Target: a bacterial DNA-binding ferritin-like protein (Dps family).

Target sequence: MFVSRMIAEKRRYWKYKARTRQLPANYHTAIDALEWYLMYFGPGKGDELMAMLEDLADLFDESAASGTPIRAIVGEDPVEFAEAFRRNYPVGQWIIRERERLTQAIDRVAGNEP

Starting binder sequence: MDLRSFTDEELIDLAEQLRVDPQGAYYVILAAMDDEDAEAFWRRVQGFPTNEAFGDSLREEIRQELERIRRAQ

Here is the predicted structure of the unmutated complex.
Amino acid sequence: MFVSRMIAEKRRYWKYKARTRQLPANYHTAIDALEWYLMYFGPGKGDELMAMLEDLADLFDESAASGTPIRAIVGEDPVEFAEAFRRNYPVGQWIIRERERLTQAIDRVAGNEP
Amino acid sequence: MDLRSFTDEELIDLAEQLRVDPQGAYYVILAAMDDEDAEAFWRRVQGFPTNEAFGDSLREEIRQELERIRRAQ
């Protein structure tokens, strides 16, 4: 199961990288930086990861074809762009559990305030 | 991730992918994992100063598993 799924995801990732390599150089550099950030600082639900990357490639393909400048795609705050983009995808169960833990901890102490 | 579930050929392929494109290898591995395994894997990666250092560590584990298989034959 895991290994066979890994083989399938490898093919999917190779297709995605082939797409990004066909982009003009500045777009390719930008999408690579976004890919790195999305992986390092905010992995989503694992089984949605390749769909997210494919959607990012769709956006960059359309933008490059229409001549949309990189700054117009990502804005003045590329971190906020990446976070807004990631929010469209399910987060992993461990993130959900940590959000619940925080909420419950605050609710517990706030409910006991004099 | 249990390397014992891999065939020799799969281990060799994974080691080469880690050598050539460590970030791509991480995406592929994470995409194949359930959330609990992905969290554990991600935390392990963050224990290294670079993706390349983690990739080197994982490639050494693969080399050791291939050696174990060779000795068992």
């Amino acid at each position: 199961m895991f290994v066979s799924r890994m083989i399938a995801e490898k093919r999917r990732y190779w297709k995605y990288k082939a797409r990004t390599r066909q982009l003009p150089a500045n777009y390719h550099t930008a999408i690579d930086a976004l890919e790195w950030y999305l992986m390092y600082f905010g992995p989503g639900k694992g089984d949605e990861l390749m769909a997210m990357l494919e959607d990012l490639a769709d956006l960059f393909d359309e933008s490059a074809a229409s001549g949309t400048p990189i700054r117009a795609i990502v804005g003045e705050d590329p971190v906020e762009f990446a976070e807004a983009f990631r929010r469209n995808y399910p987060v992993g169960q461990w993130i959900i559990r940590e959000r619940e833990r925080l909420t419950q901890a605050i609710d517990r102490v706030a409910g006991n305030e004099p | 991730m249990d390397l014992r579930s891999f065939t020799d050929e799969e281990l060799i392929d994974l080691a080469e992918q880690l050598r050539v494109d460590p970030q791509g290898a991480y995406y592929v591995i994470l995409a194949a994992m359930d959330d609990e395994d992905a969290e554990a894997f991600w935390r392990r990666v963050q224990g290294f100063p670079t993706n390349e250092a983690f990739g080197d560590s994982l490639r050494e584990e693969i080399r050791q598993e291939l050696e174990r298989i060779r000795r068992a034959q």

The structures and binding effects described here may be plausible, but all of them are computed and none is measured.

## Variant 1: E10N

E10N, in the binder's first helix, scores below the starting design. The start therefore remains the template, meaning the best design so far, on which the next mutation is made. Binder E10 rests against target V3. With the shorter, neutral asparagine, the binder cannot be placed reliably on the target, so there are no new contacts to explain the drop.

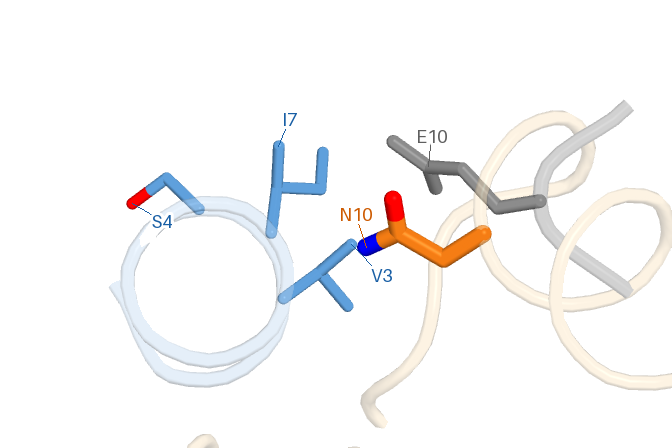
E10N overlaid on the template's pose, with the old side chain in gray, the new one in orange and target V3, S4 and I7 in blue. The close-ups each come from a single predicted structure, whose polar contacts are dashed; the text follows the consensus of the predictions, so the two can differ.

## Variant 2: D13E

Also in helix 1, D13E is predicted to bind worse than the template and is dropped. The aspartate forms a salt bridge with target K10. Glutamate keeps the charge and adds a methylene, yet the modelled complex becomes too uncertain to say whether the bridge survives. Conserving charge does not guarantee a harmless mutation.

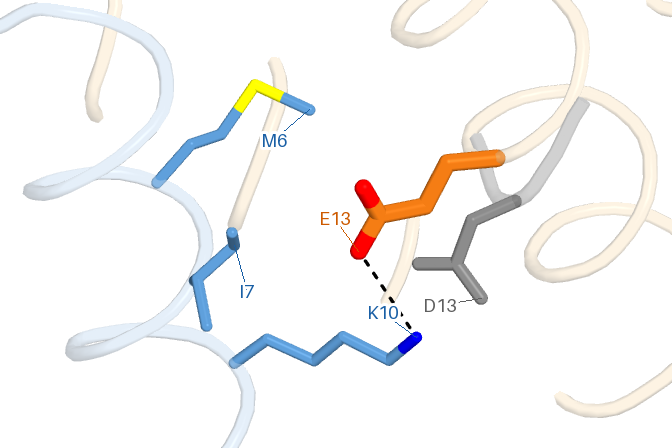
D13E beside target M6, I7 and K10.

## Variant 3: Y27I

The helix 2 mutation Y27I scores above the template and is carried forward. The tyrosine lies among target Y13, E35, M39, L49, M50 and L53, and donates a hydrogen bond to the backbone of E35. Isoleucine gives up that bond and the M50 contact but keeps the other neighbors, while binder N51 picks up target Y40. This patch is mostly hydrophobic, and a compact aliphatic side chain may suit it better than a long ring with a polar tip.

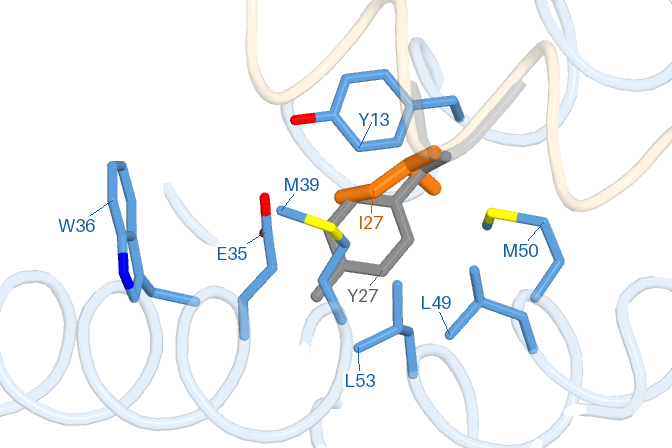
Y27I among target Y13, E35, W36, M39, L49, M50 and L53.

## Variant 4: Y26I

With Y26I at the adjacent position in helix 2, the design is predicted to bind far better, and Y26I/Y27I becomes the template. Both the old and the new side chain touch target M39, so the contact changes lie elsewhere. Binder L30, A38 and W42 gain contact with target P43, and binder N51 loses target Y40. One reading is that removing the bulky ring lets helices 2 and 3 settle against the target loop that carries P43.

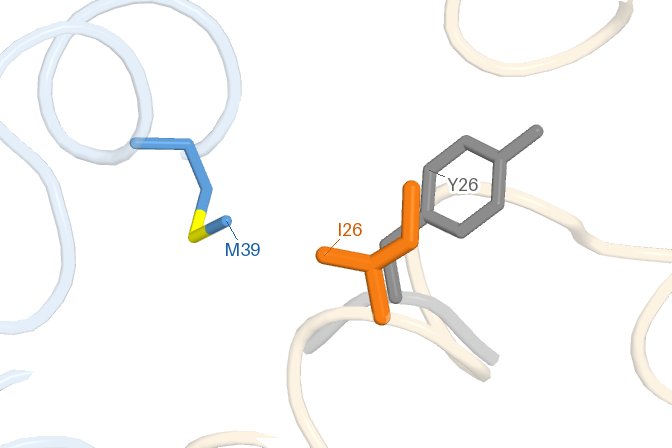
Y26I next to target M39.

## Variant 5: A32R

A32R, at the end of helix 2, scores far below the template and is not kept. The alanine nestles against target F2, R5 and M6, and its backbone forms a hydrogen bond with R5. The arginine variant yields no trustworthy model of the complex. A long, charged side chain probably does not fit where the methyl group sits, though this is inferred from the alanine's surroundings alone.

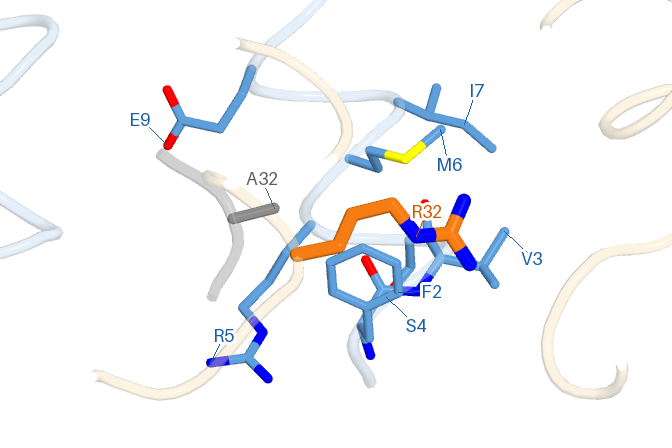
A32R overlaid on the template's pose, with target F2, V3, S4, R5, M6, I7 and E9.

## Variant 6: Q17F

Q17F in helix 1 is predicted to bind better, making Q17F/Y26I/Y27I the template. The glutamine touches only target K10. Phenylalanine keeps that contact and extends to target Y13 and W14, and binder D21 gains a hydrogen bond to Y13. The ring likely helps by covering a surface made of aromatic side chains and the hydrocarbon stem of the lysine.

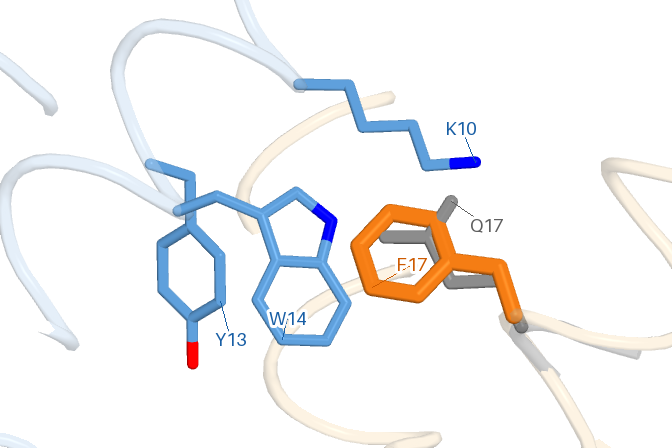
Q17F with target K10, Y13 and W14.

## Variant 7: I29L

I29L in helix 2 scores about level with the template, so isoleucine stays. Binder I29 only grazes target F2 and M6, whereas leucine makes fuller contact with both. Moving the branch point of this hydrophobic side chain adds packing, but the extra contact brings no clear predicted benefit.

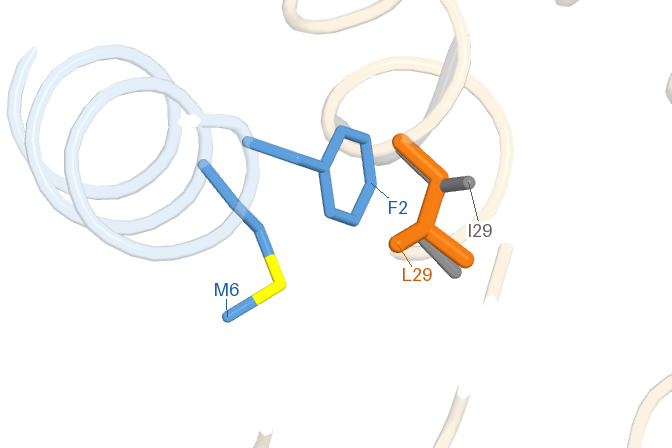
I29L near target F2 and M6.

## Variant 8: E39Y

Predicted binding is essentially unchanged by E39Y in helix 3, and the mutation is not adopted. The glutamate lies against target W94 and makes a hydrogen bond to the backbone of target Q93. Tyrosine retains only the W94 contact. Either the hydrogen bond contributes little, or the ring makes up for its loss.

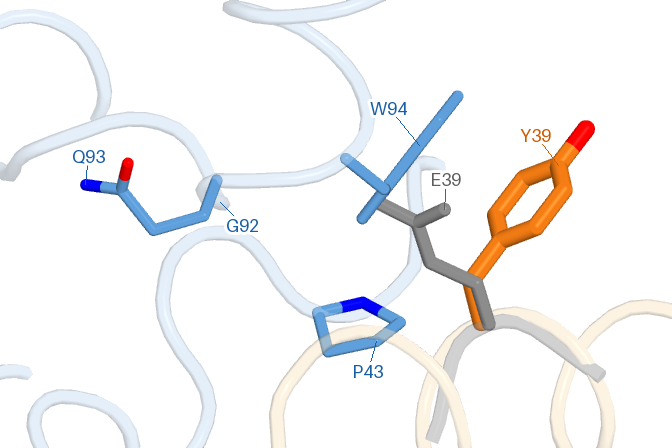
E39Y with target P43, G92, Q93 and W94.

## Variant 9: A32L

At the end of helix 2, A32L is predicted to bind far worse, and the template keeps its alanine. Leucine still touches target F2, R5 and M6 and also reaches E9, but the backbone hydrogen bond to R5 disappears. Binder M1 loses target F2, binder V28 loses target M6, and binder L30 loses target P43.

A salt bridge from binder D13 to target K10 and a contact from binder D35 to target Q93 appear, evidently without compensating. The scattered losses suggest that extra bulk here shifts the binder out of its close fit, even when that bulk is hydrophobic.

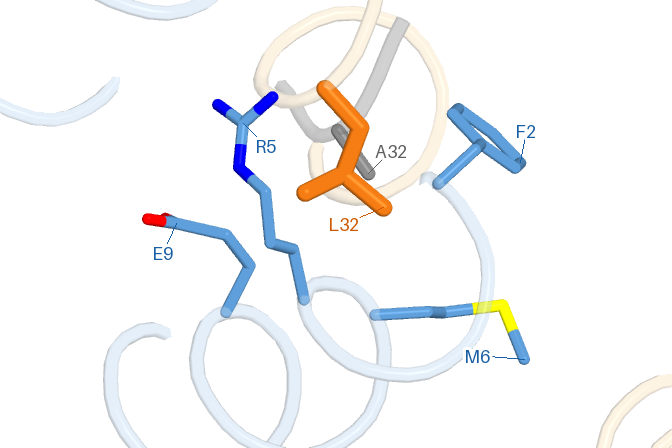
A32L against target F2, R5, M6 and E9.

## Variant 10: M1F

M1F, at the binder's N-terminus, scores about the same as the template and is left out. Methionine and phenylalanine each contact target F2, and nothing else changes at the interface. This loop position seems to accept a flexible hydrophobic chain and an aromatic ring equally well.

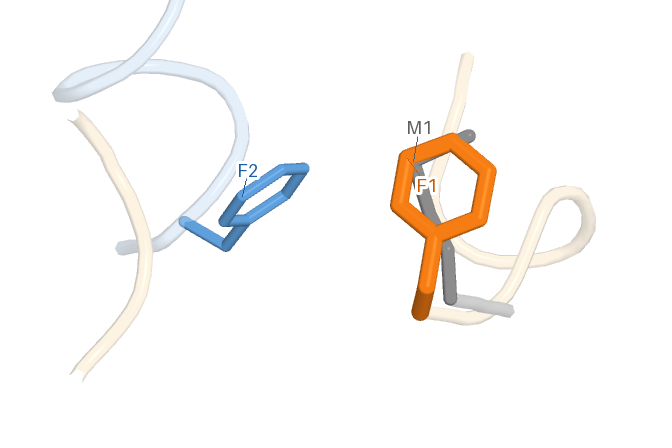
M1F beside target F2.

## Variant 11: G24I

The variant carrying G24I in helix 2 scores far below the template and is discarded. Glycine makes only glancing contact with target Y13. Isoleucine presses directly on that ring, but binder F17 loses its contact with Y13 and binder D21 loses its hydrogen bond to it. The hydrogen bond from binder Q23 to target E35 goes too. Glycine apparently leaves room for the target tyrosine, and filling that room disrupts the interactions around it.

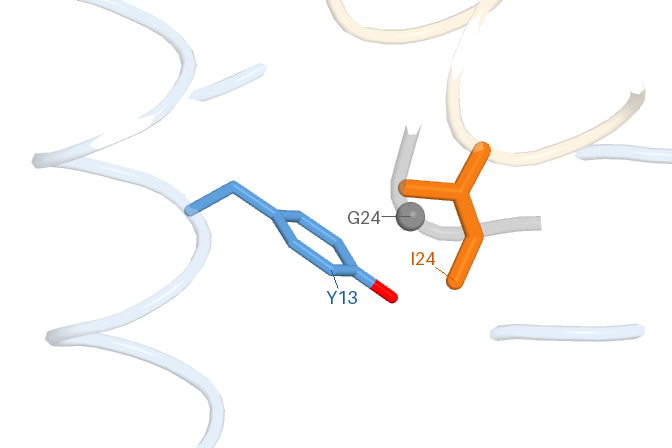
G24I next to target Y13.

## Variant 12: Q23F

Q23F, early in helix 2, is predicted to bind about as well as the template, which stays as it is. The glutamine forms a hydrogen bond with target E35 and lies against target W36 and M39. Phenylalanine touches the same residues without the hydrogen bond. The larger nonpolar surface may roughly repay the lost polar interaction.

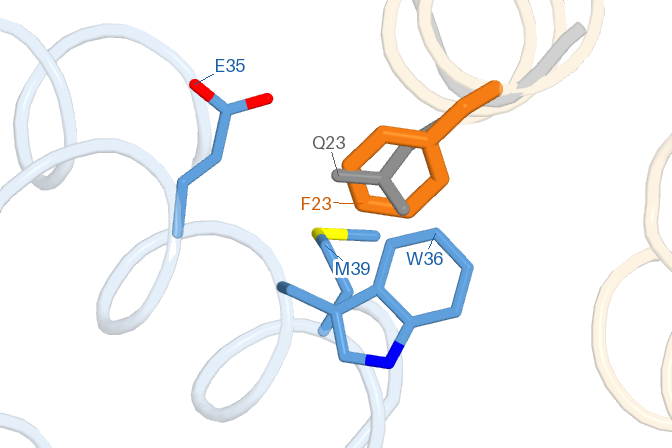
Q23F with target E35, W36 and M39.

## Variant 13: A31K

Near the end of helix 2, A31K scores far below the template and is set aside. The alanine contacts target E9. Lysine keeps that contact, reaches target D47 and makes a hydrogen bond to the backbone of target G46, while its own backbone bonds to target R5.

Meanwhile, binder I27 loses target E35 and L53, and binder E39 loses its hydrogen bond to the backbone of target Q93. Making room for the long side chain seems to disturb the fit of helix 2 by more than the new polar contacts are worth.

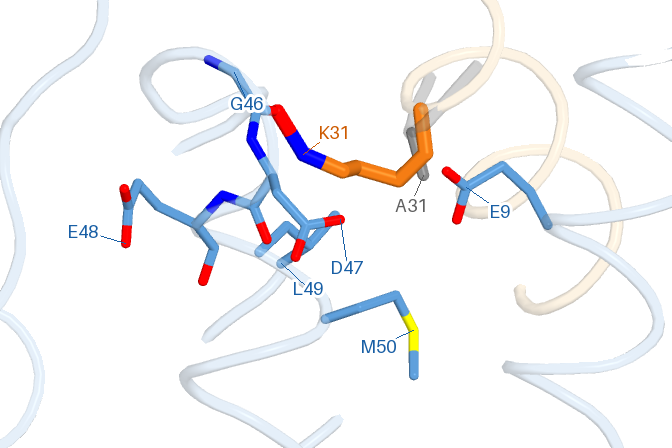
A31K among target E9, G46, D47, E48, L49 and M50.

## Variant 14: A32R

A32R, this time on the template that includes F17, is predicted to bind far worse and is again rejected. Here the arginine can be modelled, and it forms a salt bridge with target E9. It gives up the alanine's contacts with target F2, R5 and M6, along with the backbone hydrogen bond to R5.

Binder F6 also loses target V3, and binder M33 loses target F2, although binder D13 gains a salt bridge to target K10. The added charge pairs appear to be a poor exchange for a snug fit against the target's N-terminal helix.

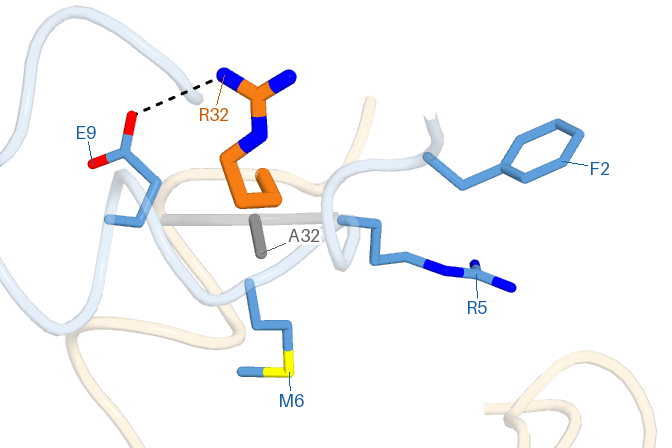
A32R with target F2, R5, M6 and E9.

## Variant 15: E39L

E39L in helix 3 scores on a par with the template and is not carried forward. Leucine keeps the contact with target W94 but cannot make the side-chain hydrogen bond to the backbone of target Q93. Binder D35 now touches Q93 and bonds to its backbone, and binder E36 forms a salt bridge with target R97. Taken with E39Y, this suggests that position 39 does not need a charge and accepts quite different shapes.

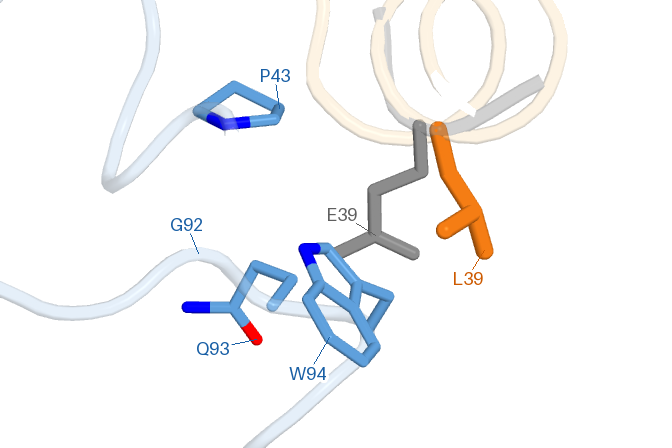
E39L near target P43, G92, Q93 and W94.

## Variant 16: A31Y

With A31Y in helix 2, predicted binding is far worse, so the alanine is retained. Tyrosine keeps the contact with target E9, adds target M50 and makes a backbone hydrogen bond to target R5. Its neighbor, binder A32, loses its own backbone bond to R5, while binder I29 gains target F2. These changes alone do not explain so large a drop. Since lysine and tyrosine both fare badly despite their different chemistry, size is the likely problem.

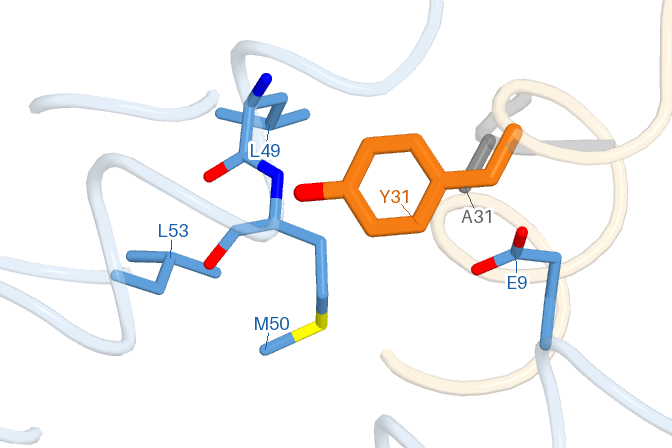
A31Y with target E9, L49, M50 and L53.

## Variant 17: A32Q

A32Q, at the end of helix 2, scores far below the template and is dropped. Of the alanine's contacts with target F2, R5 and M6, glutamine keeps only M6, and the backbone hydrogen bond is lost. Binder M1 and M33 both come away from target F2, and binder F6 from target V3. Charged, hydrophobic and neutral polar replacements all carry a large penalty here, which points to a lack of space.

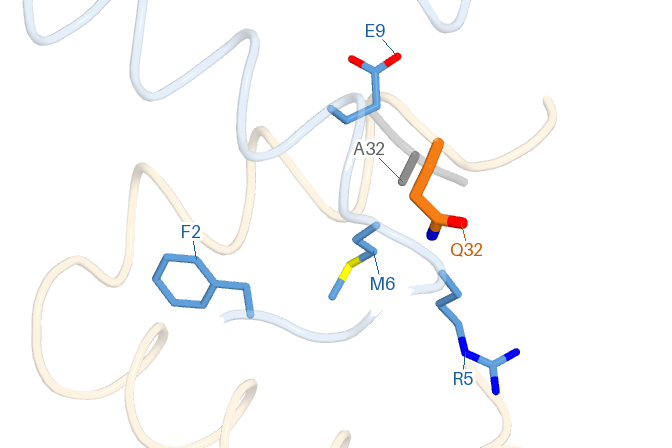
A32Q beside target F2, R5, M6 and E9.

## Variant 18: F6L

F6L, in the binder's N-terminal loop, makes no clear difference to predicted binding, and the template is unchanged. Phenylalanine lies against target F2, V3 and M6, while the smaller leucine only brushes F2 and V3. Binder I29 gains contact with target F2 and M6, so a nearby hydrophobic side chain may be taking over part of the ring's role.

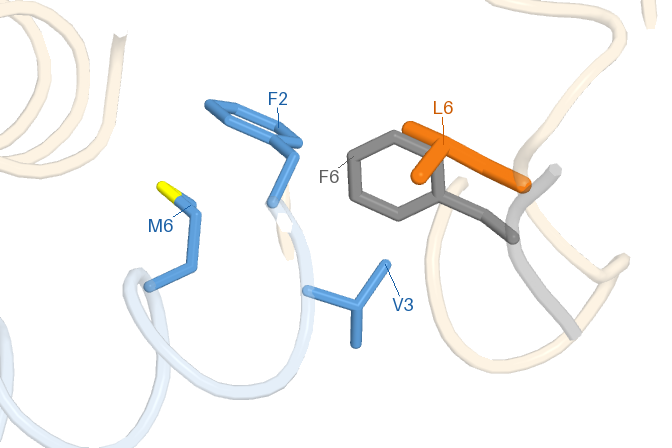
F6L with target F2, V3 and M6.

## Variant 19: E10G

In helix 1, E10G scores roughly level with the template and is not kept. Glycine loses the glutamate's contact with target V3 and has no consistent partner on the target. Target M6 loses its contact with binder F6 and gains one with binder I29. The glutamate side chain thus looks dispensable in this template, and the earlier drop with E10N, made on the starting design, remains unexplained.

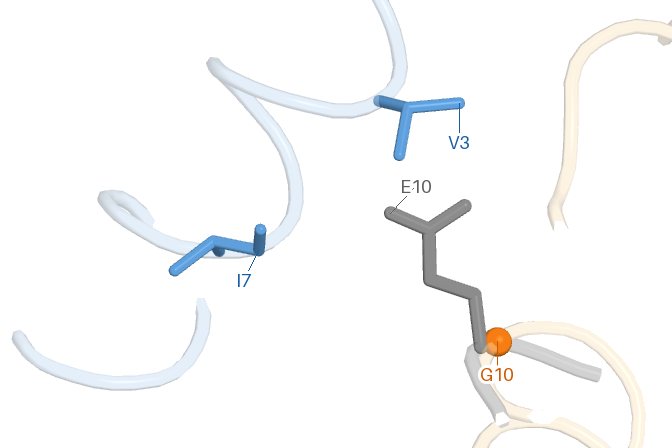
E10G near target V3 and I7.

## The resulting design

The best design overall is Q17F/Y26I/Y27I. It is predicted to bind far better than the start, and its interface is modelled with confidence.

Final binder sequence: MDLRSFTDEELIDLAEFLRVDPQGAIIVILAAMDDEDAEAFWRRVQGFPTNEAFGDSLREEIRQELERIRRAQ

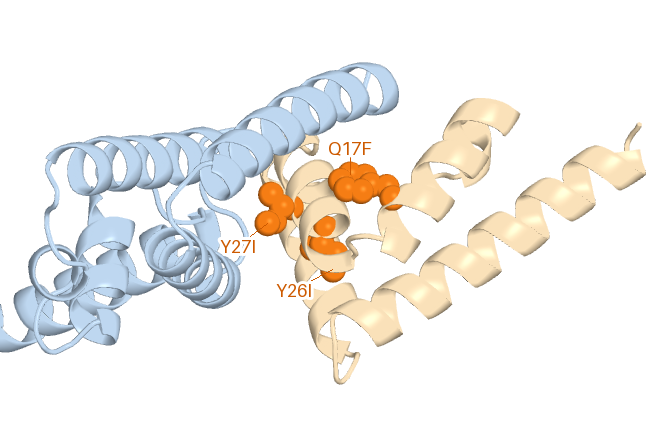
The whole final complex, with the target in pale blue, the binder in pale orange and the Q17F/Y26I/Y27I side chains as orange spheres.

## What this target wants from a binder

The predictions favor a closely seated helix 2 with compact hydrophobic side chains. Isoleucine is preferred to tyrosine at binder position 26, next to target M39, and at position 27, among target Y13, E35, M39, L49 and L53. Binder V28 lies along the target's N-terminal helix, while binder L30, A38 and W42 gather around target P43. On helix 1, position 17 favors an aromatic ring that reaches target K10, Y13 and W14.

Other positions allow more freedom. Binder positions 1, 6 and 29 accept the hydrophobic swaps tried, and positions 23 and 39 can trade a hydrogen bond for nonpolar contact with little predicted effect. The acidic residues at binder positions 10 and 13 are best left alone: no replacement scores above them, and E10N and D13E score below for unclear reasons.

Above all, the predictions favor keeping binder G24, A31 and A32 small. G24 appears to leave room for target Y13, A31 sits against target E9, and A32 fits against target F2, R5 and M6. Larger side chains at these positions are the thing to avoid, since every one tried is predicted to bind far worse, even when it adds a hydrogen bond or a salt bridge.